Fitting an antibody Fv to the bacterial RQC P-site tRNA stabilizing factor

A surface that mixes hydrophobic side chains with lysine and arginine poses a double problem: a binder must cover the nonpolar patches while leaving each charge with water or a polar partner. The site considered here, on the bacterial RQC P-site tRNA stabilizing factor, presented such a mixture across its strands and neighbouring loops.

Target sequence: MRLDKYLKVSRIIKRRTIANELCDAKHVSVNGKVQRASYDVKEGDVIEIRMGERIIKVQVLNVLEHATKVNANEMYKPL

Starting Fv: VH: EVKLLESGGGLVQPGGSQKLSCAASGFTFSKYFMSWVRQAPGKGLEWIGEIYPKNGQTNYTPSLKDKFIISRDNAKNTLYLQMSKVRSEDTALYYCARVSLKGFSYWGQGTTLTVSS VL: DIVMTQAAFSNPVTLGTSASISCRSSKSLALNDDLTLLYWYLQKPGQSPQLLIYQASNRLSGVPDRFSSSGSGTDFTLRISRVEAEDVGVYYCAQFLEAPYTFGGGTKLEIK

This is the structural model for those sequences.
């Protein structure tokens, strides 16, 4: 799954266009390396997102093509 | 039905070692982070650490990381806590818990470690 | 480390009345605008902790609707309407925003 789609489906980032813009602005890294919106997210990946002053750091637990609000919370774990 | 059962507690001399076990059933154990949490007599809850389901990567409360080793055997659906150089303040009830974004929603009943002076 | 602060005792309550338990964090527990990683547990006498409220406001399935949680940022309140004898125990708040995950010291609910 694309990184921008993963961030939206997991509800870490509410809007896919914002997730895409954060990737394009190089505010998203995976396993310590800045990644493009097209990066293929894998279970176990550590994603770090800079959102102004706030830094969000999570580990990917599941990659679900379609997630409800309830099961989106099972897609990652905060670090 | 999710079930967690801790064992391996008991009486240990100061400076000794002990290995606790947590038997898991009712879920795909290899998919979940697992944690150990302890509770000293009359005290609150203290997170010890966690272990990643696939590669065995661990994370600990910093003050505890030199004393405790968390491991897992996914083939046996078992979580472990190896304790070394135990001291009287390690006397506690030790719980295992399944981790998700819902927090610790499943807990075992705990096993008691008593470190006698 | 995020410090979670609770008073050790609630004000004693009469059965059937409301109780409130406060929790304060040393840092905002918001992951994003929609998600706050604050959790409430009850430990009844002689039992393991049980989850009541996850992500600040969500009641776990099977938890009575007389339990609710409110608050934002760093200040949170668990409210128990129509307190019953079975609600006796120690209530812990906890944060899951960043490791090490931390619990409050616990608040003992007392019945008059």
């Amino acid at each position: 799954m694309r990184l921008d789609k993963y961030l939206k489906v997991s509800r870490i980032i509410k809007r896919r266009t914002i997730a895409n813009e954060l990737c394009d602005a190089k505010h998203v890294s995976v396993n310590g390396k800045v990644q493009r919106a097209s990066y293929d997210v894998k279970e176990g990946d550590v994603i770090e997102i800079r959102m102004g002053e706030r830094i969000i750091k999570v580990q990917v637990l599941n990659v679900l093509e379609h997630a409800t609000k309830v099961n989106a919370n099972e897609m990652y774990k905060p670090l | 039905e999710v079930k967690l059962l801790e064992s391996g507690g008991g009486l240990v001399q100061p400076g000794g070692s002990q290995k606790l076990s947590c038997a898991a059933s009712g879920f795909t154990f290899s998919k979940y982070f697992m944690s150990w949490v302890r509770q000293a007599p009359g005290k609150g809850l203290e997170w010890i650490g966690e272990i990643y389901p696939k590669n065995g990567q661990t994370n600990y409360t910093p003050s505890l990381k030199d004393k405790f080793i968390i491991s897992r055997d996914n083939a046996k659906n078992t979580l472990y806590l190896q304790m070394s150089k135990v001291r009287s303040e390690d006397t506690a009830l030790y719980y295992c818990a399944r981790v998700s974004l819902k927090g610790f929603s499943y807990w075992g009943q705990g096993t008691t470690l008593t470190v006698s002076s | 480390d995020i410090v979670m602060t609770q008073a050790a005792f609630s004000n004693p309550v009469t059965l059937g009345t409301s109780a409130s338990i406060s929790c304060r964090s040393s840092k905002s527990l918001a992951l994003n605008d929609d998600l706050t990683l604050l959790y409430w547990y009850l430990q009844k006498p002689g039992q393991s902790p049980q989850l009541l409220i996850y992500q600040a406001s969500n009641r776990l399935s099977g938890v009575p609707d007389r339990f609710s949680s409110s608050g934002s940022g760093t200040d949170f309140t668990l409210r128990i309407s129509r307190v019953e004898a079975e609600d006796v125990g120690v209530y812990y708040c906890a944060q899951f925003l960043e490791a090490p995950y931390t619990f409050g010291g616990g608040t003992k609910l007392e019945i008059k």

All structures and effects on binding were computed rather than measured, with each design judged by its predicted interface. Binder residues are marked HC (heavy chain) or LC (light chain), and unmarked residues belong to the target. Numbering is sequential along each chain.

In the starting model, HC E50 formed a salt bridge with target K77, which was also flanked by HC F33, HC V99 and LC Y101. Each mutant was made from, and compared with, the best design so far, called the incumbent.

The first mutant combined LC L31I with LC E98M, and the modelled interface deteriorated. LC L31, in CDR-L1, had rested against I56 and Y76, whereas LC E98, in CDR-L3, only grazed L79. Isoleucine branches closer to the backbone than leucine and may have fitted less well, but the mutant could not be placed reliably on the target.

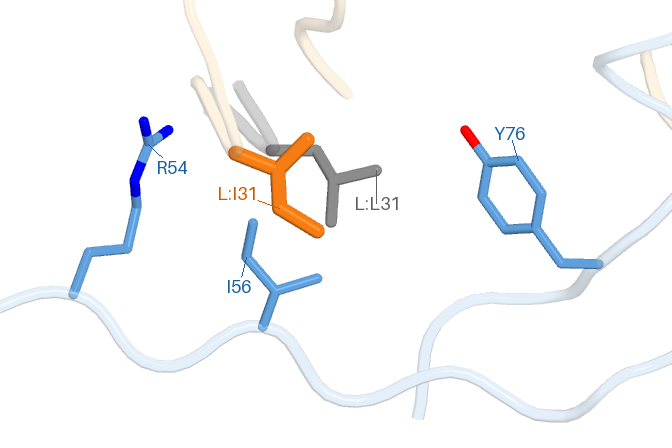
LC L31I overlaid on the incumbent's pose, with the old side chain gray, the new one orange, and target R54, I56 and Y76 blue. Dashes in these pictures mark polar contacts in a single prediction; some don't hold up in repeat predictions, and the text doesn't count them.

LC L31Q with LC Y101A was expected to give a weaker binder. The CDR-L3 tyrosine had lain against K77, hydrogen bonding to it and to the backbone of P78. Alanine lacks both ring and hydroxyl, and glutamine brought a polar amide to a hydrophobic contact. Either could explain why no dependable complex emerged.

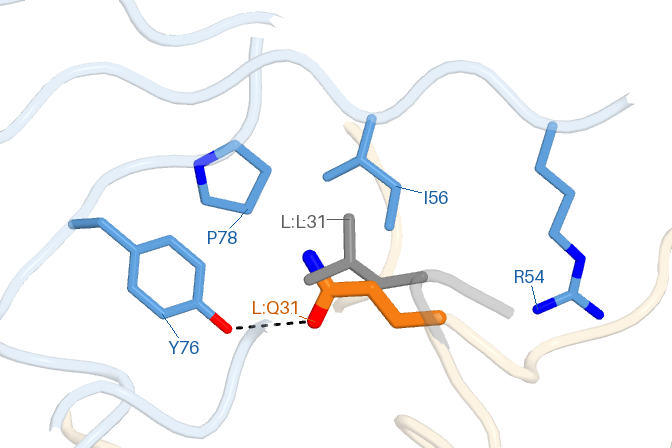
LC L31Q with target R54, I56, Y76 and P78.

With HC F33W and HC L101F, the modelled interface deteriorated. HC F33, in CDR-H1, had touched Q59, L61 and K77, while HC L101, in CDR-H3, met N73, Y76 and P78. Both replacements added bulk at occupied sites, so crowding was plausible, although the new arrangement remained uncertain.

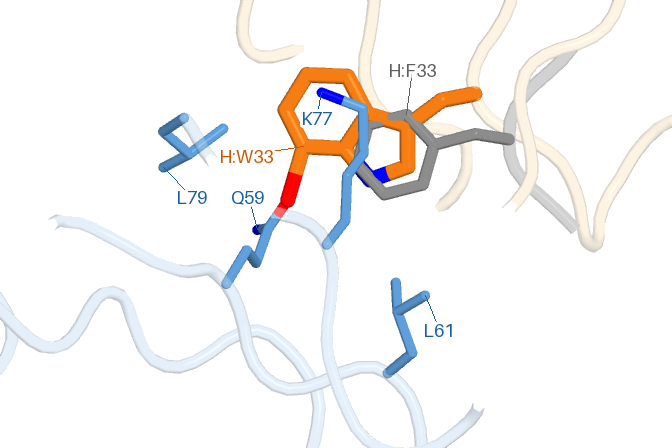
HC F33W beside target Q59, L61, K77 and L79.

The CDR-L1 pair LC D34G and LC L35T lowered the expected binding strength. The original residues had only brushed K14 and Y76, respectively, and such marginal contacts did not explain the lack of a convincing pose. Glycine may have loosened the loop.

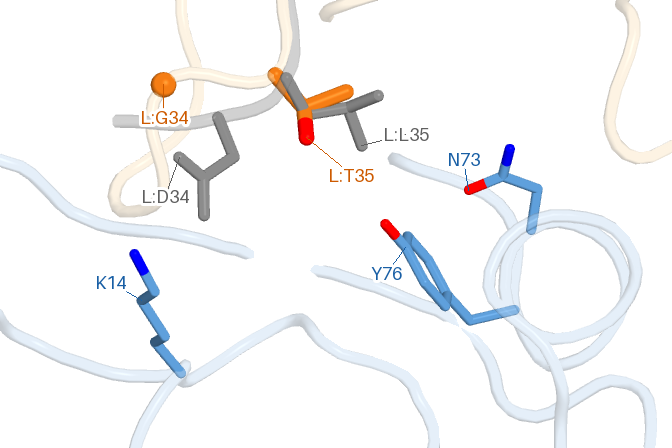
LC D34G and LC L35T overlaid on the incumbent's pose near target K14, N73 and Y76.

A mutant carrying HC L101F and LC E98R was predicted to bind more weakly. Its contacts could not be assigned with confidence. Phenylalanine may have been too large for the leucine's place against N73, Y76 and P78, but the charge reversal near L79 could also have contributed.

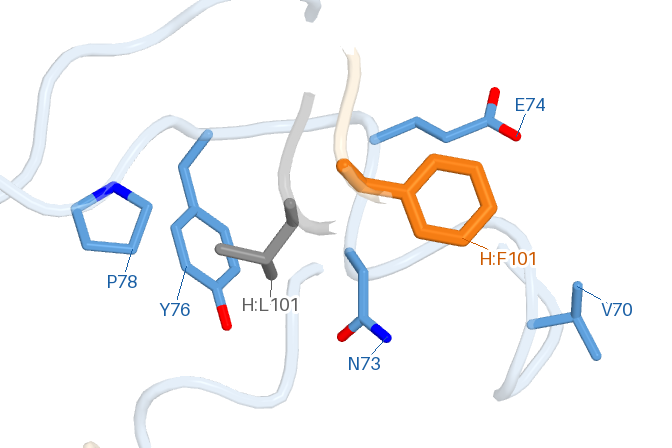
HC L101F among target V70, N73, E74, Y76 and P78.

Pairing HC F33E with LC L97Y made the modelled interface deteriorate. Glutamate might in principle attract K77, but it removed the ring that had covered Q59, L61 and that lysine. LC L97 had made only glancing contact with P78 and L79. No trustworthy structure showed where either new side chain went.

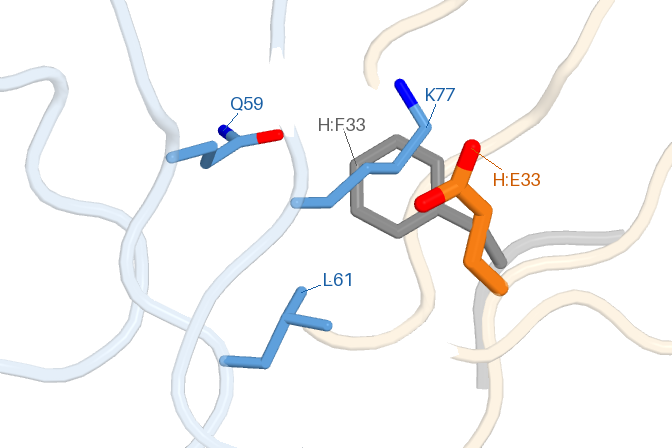
HC F33E superimposed on the incumbent's pose with target Q59, L61 and K77.

LC L97W and LC Y101W together were expected to weaken binding. Tryptophan kept LC position 101 aromatic but lacked the hydroxyl of the tyrosine that had bonded to K77 and the P78 backbone. Two large rings may also have crowded CDR-L3, though the orientation of the complex was unresolved.

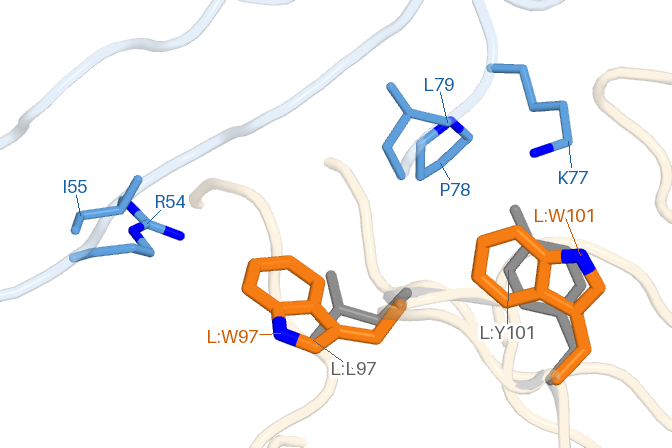
LC L97W and LC Y101W overlaid on the incumbent's pose with target R54, I55, K77, P78 and L79.

When LC L31Q was combined with LC Y101M, the modelled interface deteriorated. Methionine offered more nonpolar surface than the earlier alanine, yet could not reproduce the tyrosine's hydrogen bonds. Neither mutant gave a reliable pose, and because both also put glutamine at the I56 and Y76 contact, the tyrosine's contribution was not isolated.

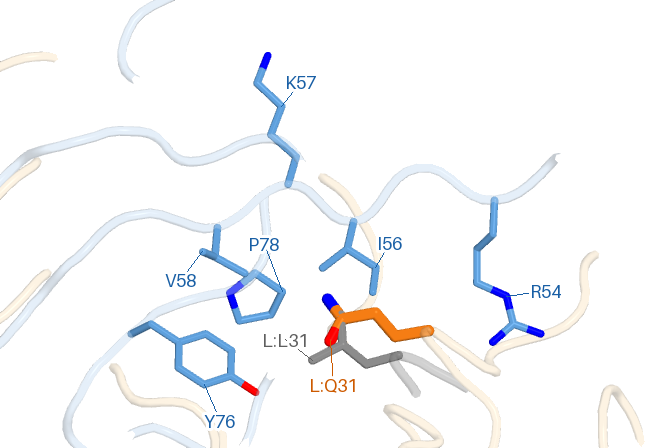
LC L31Q near target R54, I56, K57, V58, Y76 and P78.

Weaker binding was predicted for HC Y52T with LC N32W. HC Y52, in CDR-H2, had leaned on G44 and Q59 and bonded to the G44 backbone, while LC N32 bonded to the backbone of R11 and I12. Threonine probably lacked the reach and tryptophan the compact polar shape for these roles, but the model was too uncertain to confirm it.

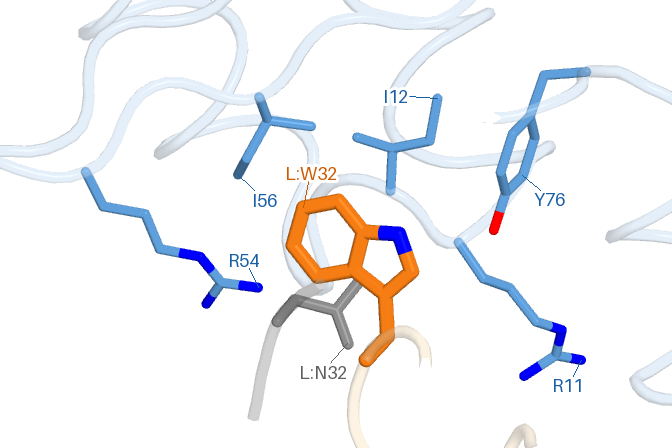
LC N32W with target R11, I12, R54, I56 and Y76.

HC E50W and LC N32L produced a poorer modelled interface. The first removed the carboxylate paired with K77, and the second removed the amide beside the backbone of R11 and I12. No credible pose was found, perhaps because hydrophobic replacements left these polar groups without partners.

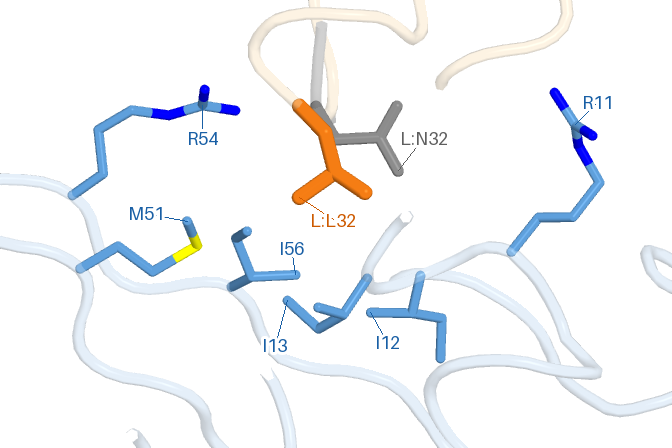
LC N32L beside target R11, I12, I13, M51, R54 and I56.

With HC L101G and LC L31F, the modelled interface improved greatly. Where HC L101 had offered a side chain, glycine formed backbone-to-backbone hydrogen bonds with N73 and Y76, suggesting that less bulk allowed a closer approach. LC F31 covered I56, V58 and P78, a nonpolar patch suited to a broad ring, instead of the leucine's I56 and Y76.

The Fv also shifted. HC K31 gained a salt bridge with E43 and HC Y32 met L61, while LC N32 and LC Y101 lost their bonds to the backbone of R11 and P78, respectively. Neither replacement could be credited alone, and both passed into the new incumbent.

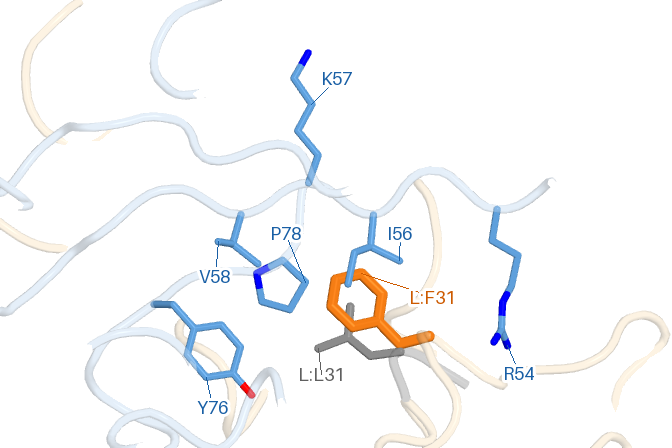
LC L31F with target R54, I56, K57, V58, Y76 and P78.

Adding HC K102H and HC S105A was expected to make a weaker binder. Histidine kept the lysine's hydrogen bond to the V70 backbone and its contact with N73 and E74, but the salt bridge to E74 became a hydrogen bond. Alanine lost the serine's faint contact with E74. Elsewhere, LC N58 gained a bond to K69, while LC N32 left I56 and LC D33 lost its salt bridge with R54. The lost charge pairs may have outweighed the gains.

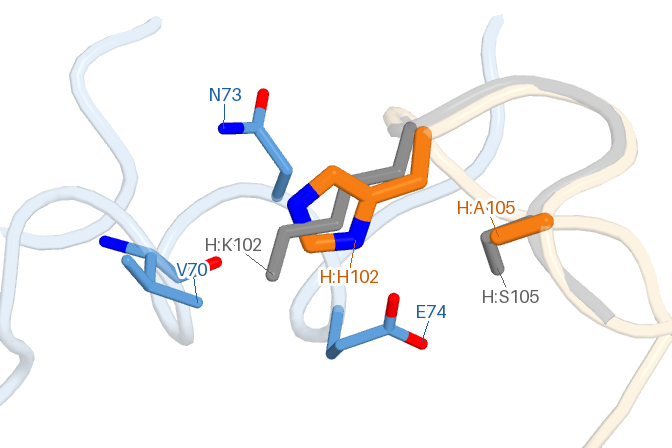
HC K102H and HC S105A near target V70, N73 and E74.

The modelled interface deteriorated sharply with HC G101V and LC F31Y. Branched valine may have obstructed the backbone approach to N73 and Y76, and tyrosine added a hydroxyl to a ring lying against nonpolar I56, V58 and P78. Without a secure pose, both explanations remained inferences.

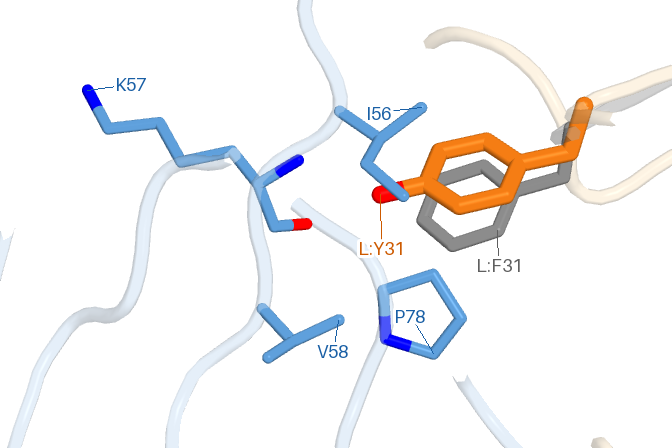
LC F31Y overlaid on the incumbent's pose with target I56, K57, V58 and P78.

The mutant bearing HC Y52I and HC G101N was expected to be a far weaker binder. HC Y52 had by then come to rest against L79, and isoleucine removed its ring. Asparagine, like valine, may have hindered the backbone pairing that glycine allowed, although no dependable geometry was obtained.

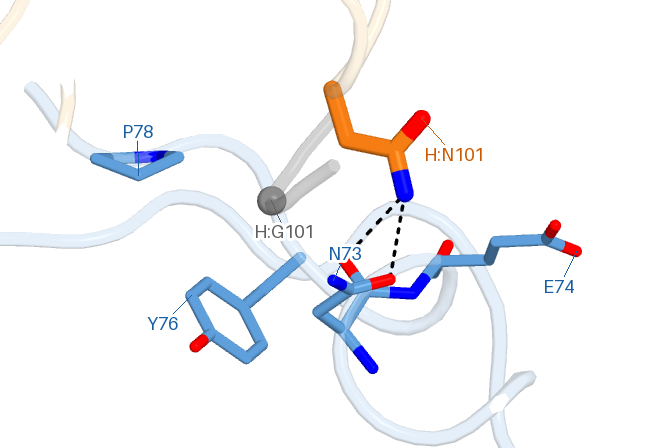
HC G101N beside target N73, E74, Y76 and P78.

HC K102H was tried again, now with HC F104V, and the modelled interface improved. In a shifted pose, histidine gave up the lysine's bonds to V70 and E74 and settled against N73, Y76 and P78, the patch once covered by HC L101. HC Y52 reached L61, LC F31 added Y76, and LC N32 regained the R11 backbone, while HC K31 and HC Y32 left E43 and L61.

HC position 104 made no persistent target contact before or after. Since the same histidine had fared worse alongside HC S105A, the accompanying replacement evidently mattered, perhaps through the shape of CDR-H3. This mutant became the incumbent.

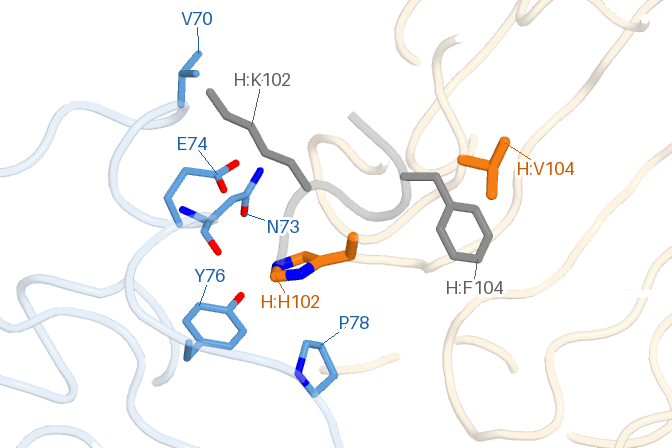
HC K102H and HC F104V with target V70, N73, E74, Y76 and P78.

Much weaker binding was predicted for HC E50Y with LC L97F. LC L97 had only skimmed P78 and L79, whereas HC E50 supplied the salt bridge to K77. As with the earlier tryptophan mutant, no reliable complex was obtained without that charge, making its loss a likely but unisolated cause.

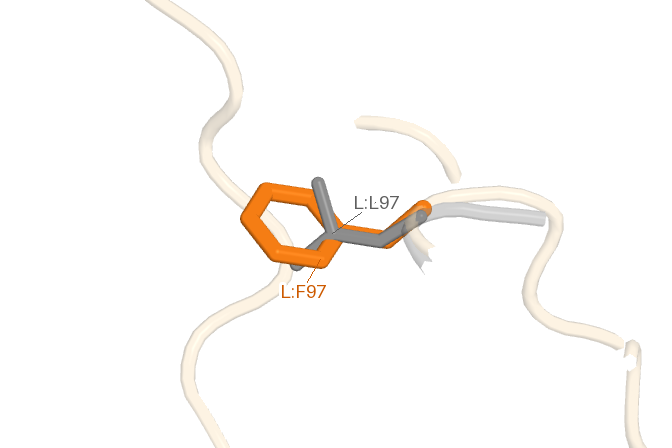
LC L97F overlaid on the incumbent's pose, with no target residue near enough to draw.

HC S100Q together with LC E98K was expected to give a stronger binder. Neither serine nor glutamine held a steady target contact, and the lysine just reached L79, which the glutamate no longer touched consistently. These contacts did not explain the gain. Both replacements were carried forward.

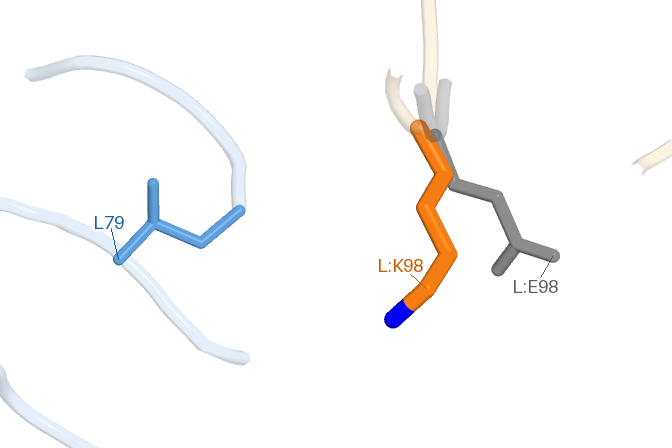
LC E98K beside target L79.

On introducing HC Y52N and LC D33N, the modelled interface deteriorated markedly. HC N52 preserved the tyrosine's hydrogen bond to Q59 but not its contact with L61, and neutral LC N33 lost the salt bridge to R54. As the Fv moved, HC F33 gained Q59, but LC F31 left I12 and V58, and LC N32 lost its bond to the I12 backbone. Amides apparently could not stand in for the ring and the charge together.

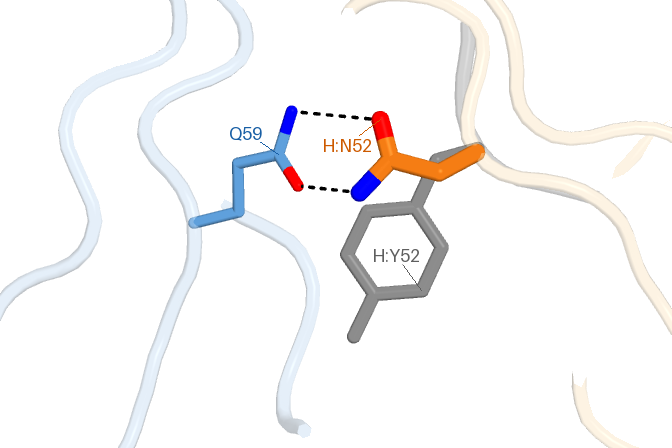
HC Y52N near target Q59, with the incumbent laid onto the mutant's pose.

The best design overall therefore carried HC S100Q, HC L101G, HC K102H, HC F104V, LC L31F and LC E98K. Its interface was predicted with confidence, and it was expected to be a far stronger binder than the starting Fv.

Final Fv: VH: EVKLLESGGGLVQPGGSQKLSCAASGFTFSKYFMSWVRQAPGKGLEWIGEIYPKNGQTNYTPSLKDKFIISRDNAKNTLYLQMSKVRSEDTALYYCARVQGHGVSYWGQGTTLTVSS VL: DIVMTQAAFSNPVTLGTSASISCRSSKSLAFNDDLTLLYWYLQKPGQSPQLLIYQASNRLSGVPDRFSSSGSGTDFTLRISRVEAEDVGVYYCAQFLKAPYTFGGGTKLEIK

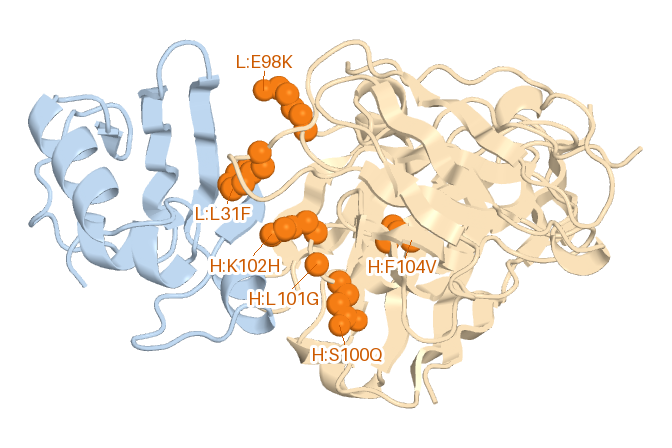
The final complex, with the target pale blue, the binder pale orange and the side chains that differ from the start as orange spheres.

The predictions favored nonpolar and aromatic cover for the target's strands: phenylalanine at LC 31 over I12, I56, V58, Y76 and P78, leucine at LC 37 against P78, and the rings of HC F33 and HC Y52 against L61. In CDR-H3 they favored glycine at HC 101 and, when accompanied by valine at HC 104, histidine at HC 102 against N73, Y76 and P78. The preferred polar partners were HC E50 and LC Y101 for K77, LC D33 for R54, HC Y52 for Q59, and the small amide of LC N32 for the backbone of R11 and I12.

Because replacements always came in pairs, the cautions about single positions remained inferences. The predictions argued against removing the acids that paired with K77 and R54, adding polarity at LC 31, restoring a side chain at HC 101, or exchanging LC N32 or LC Y101 for residues unable to make the same hydrogen bonds.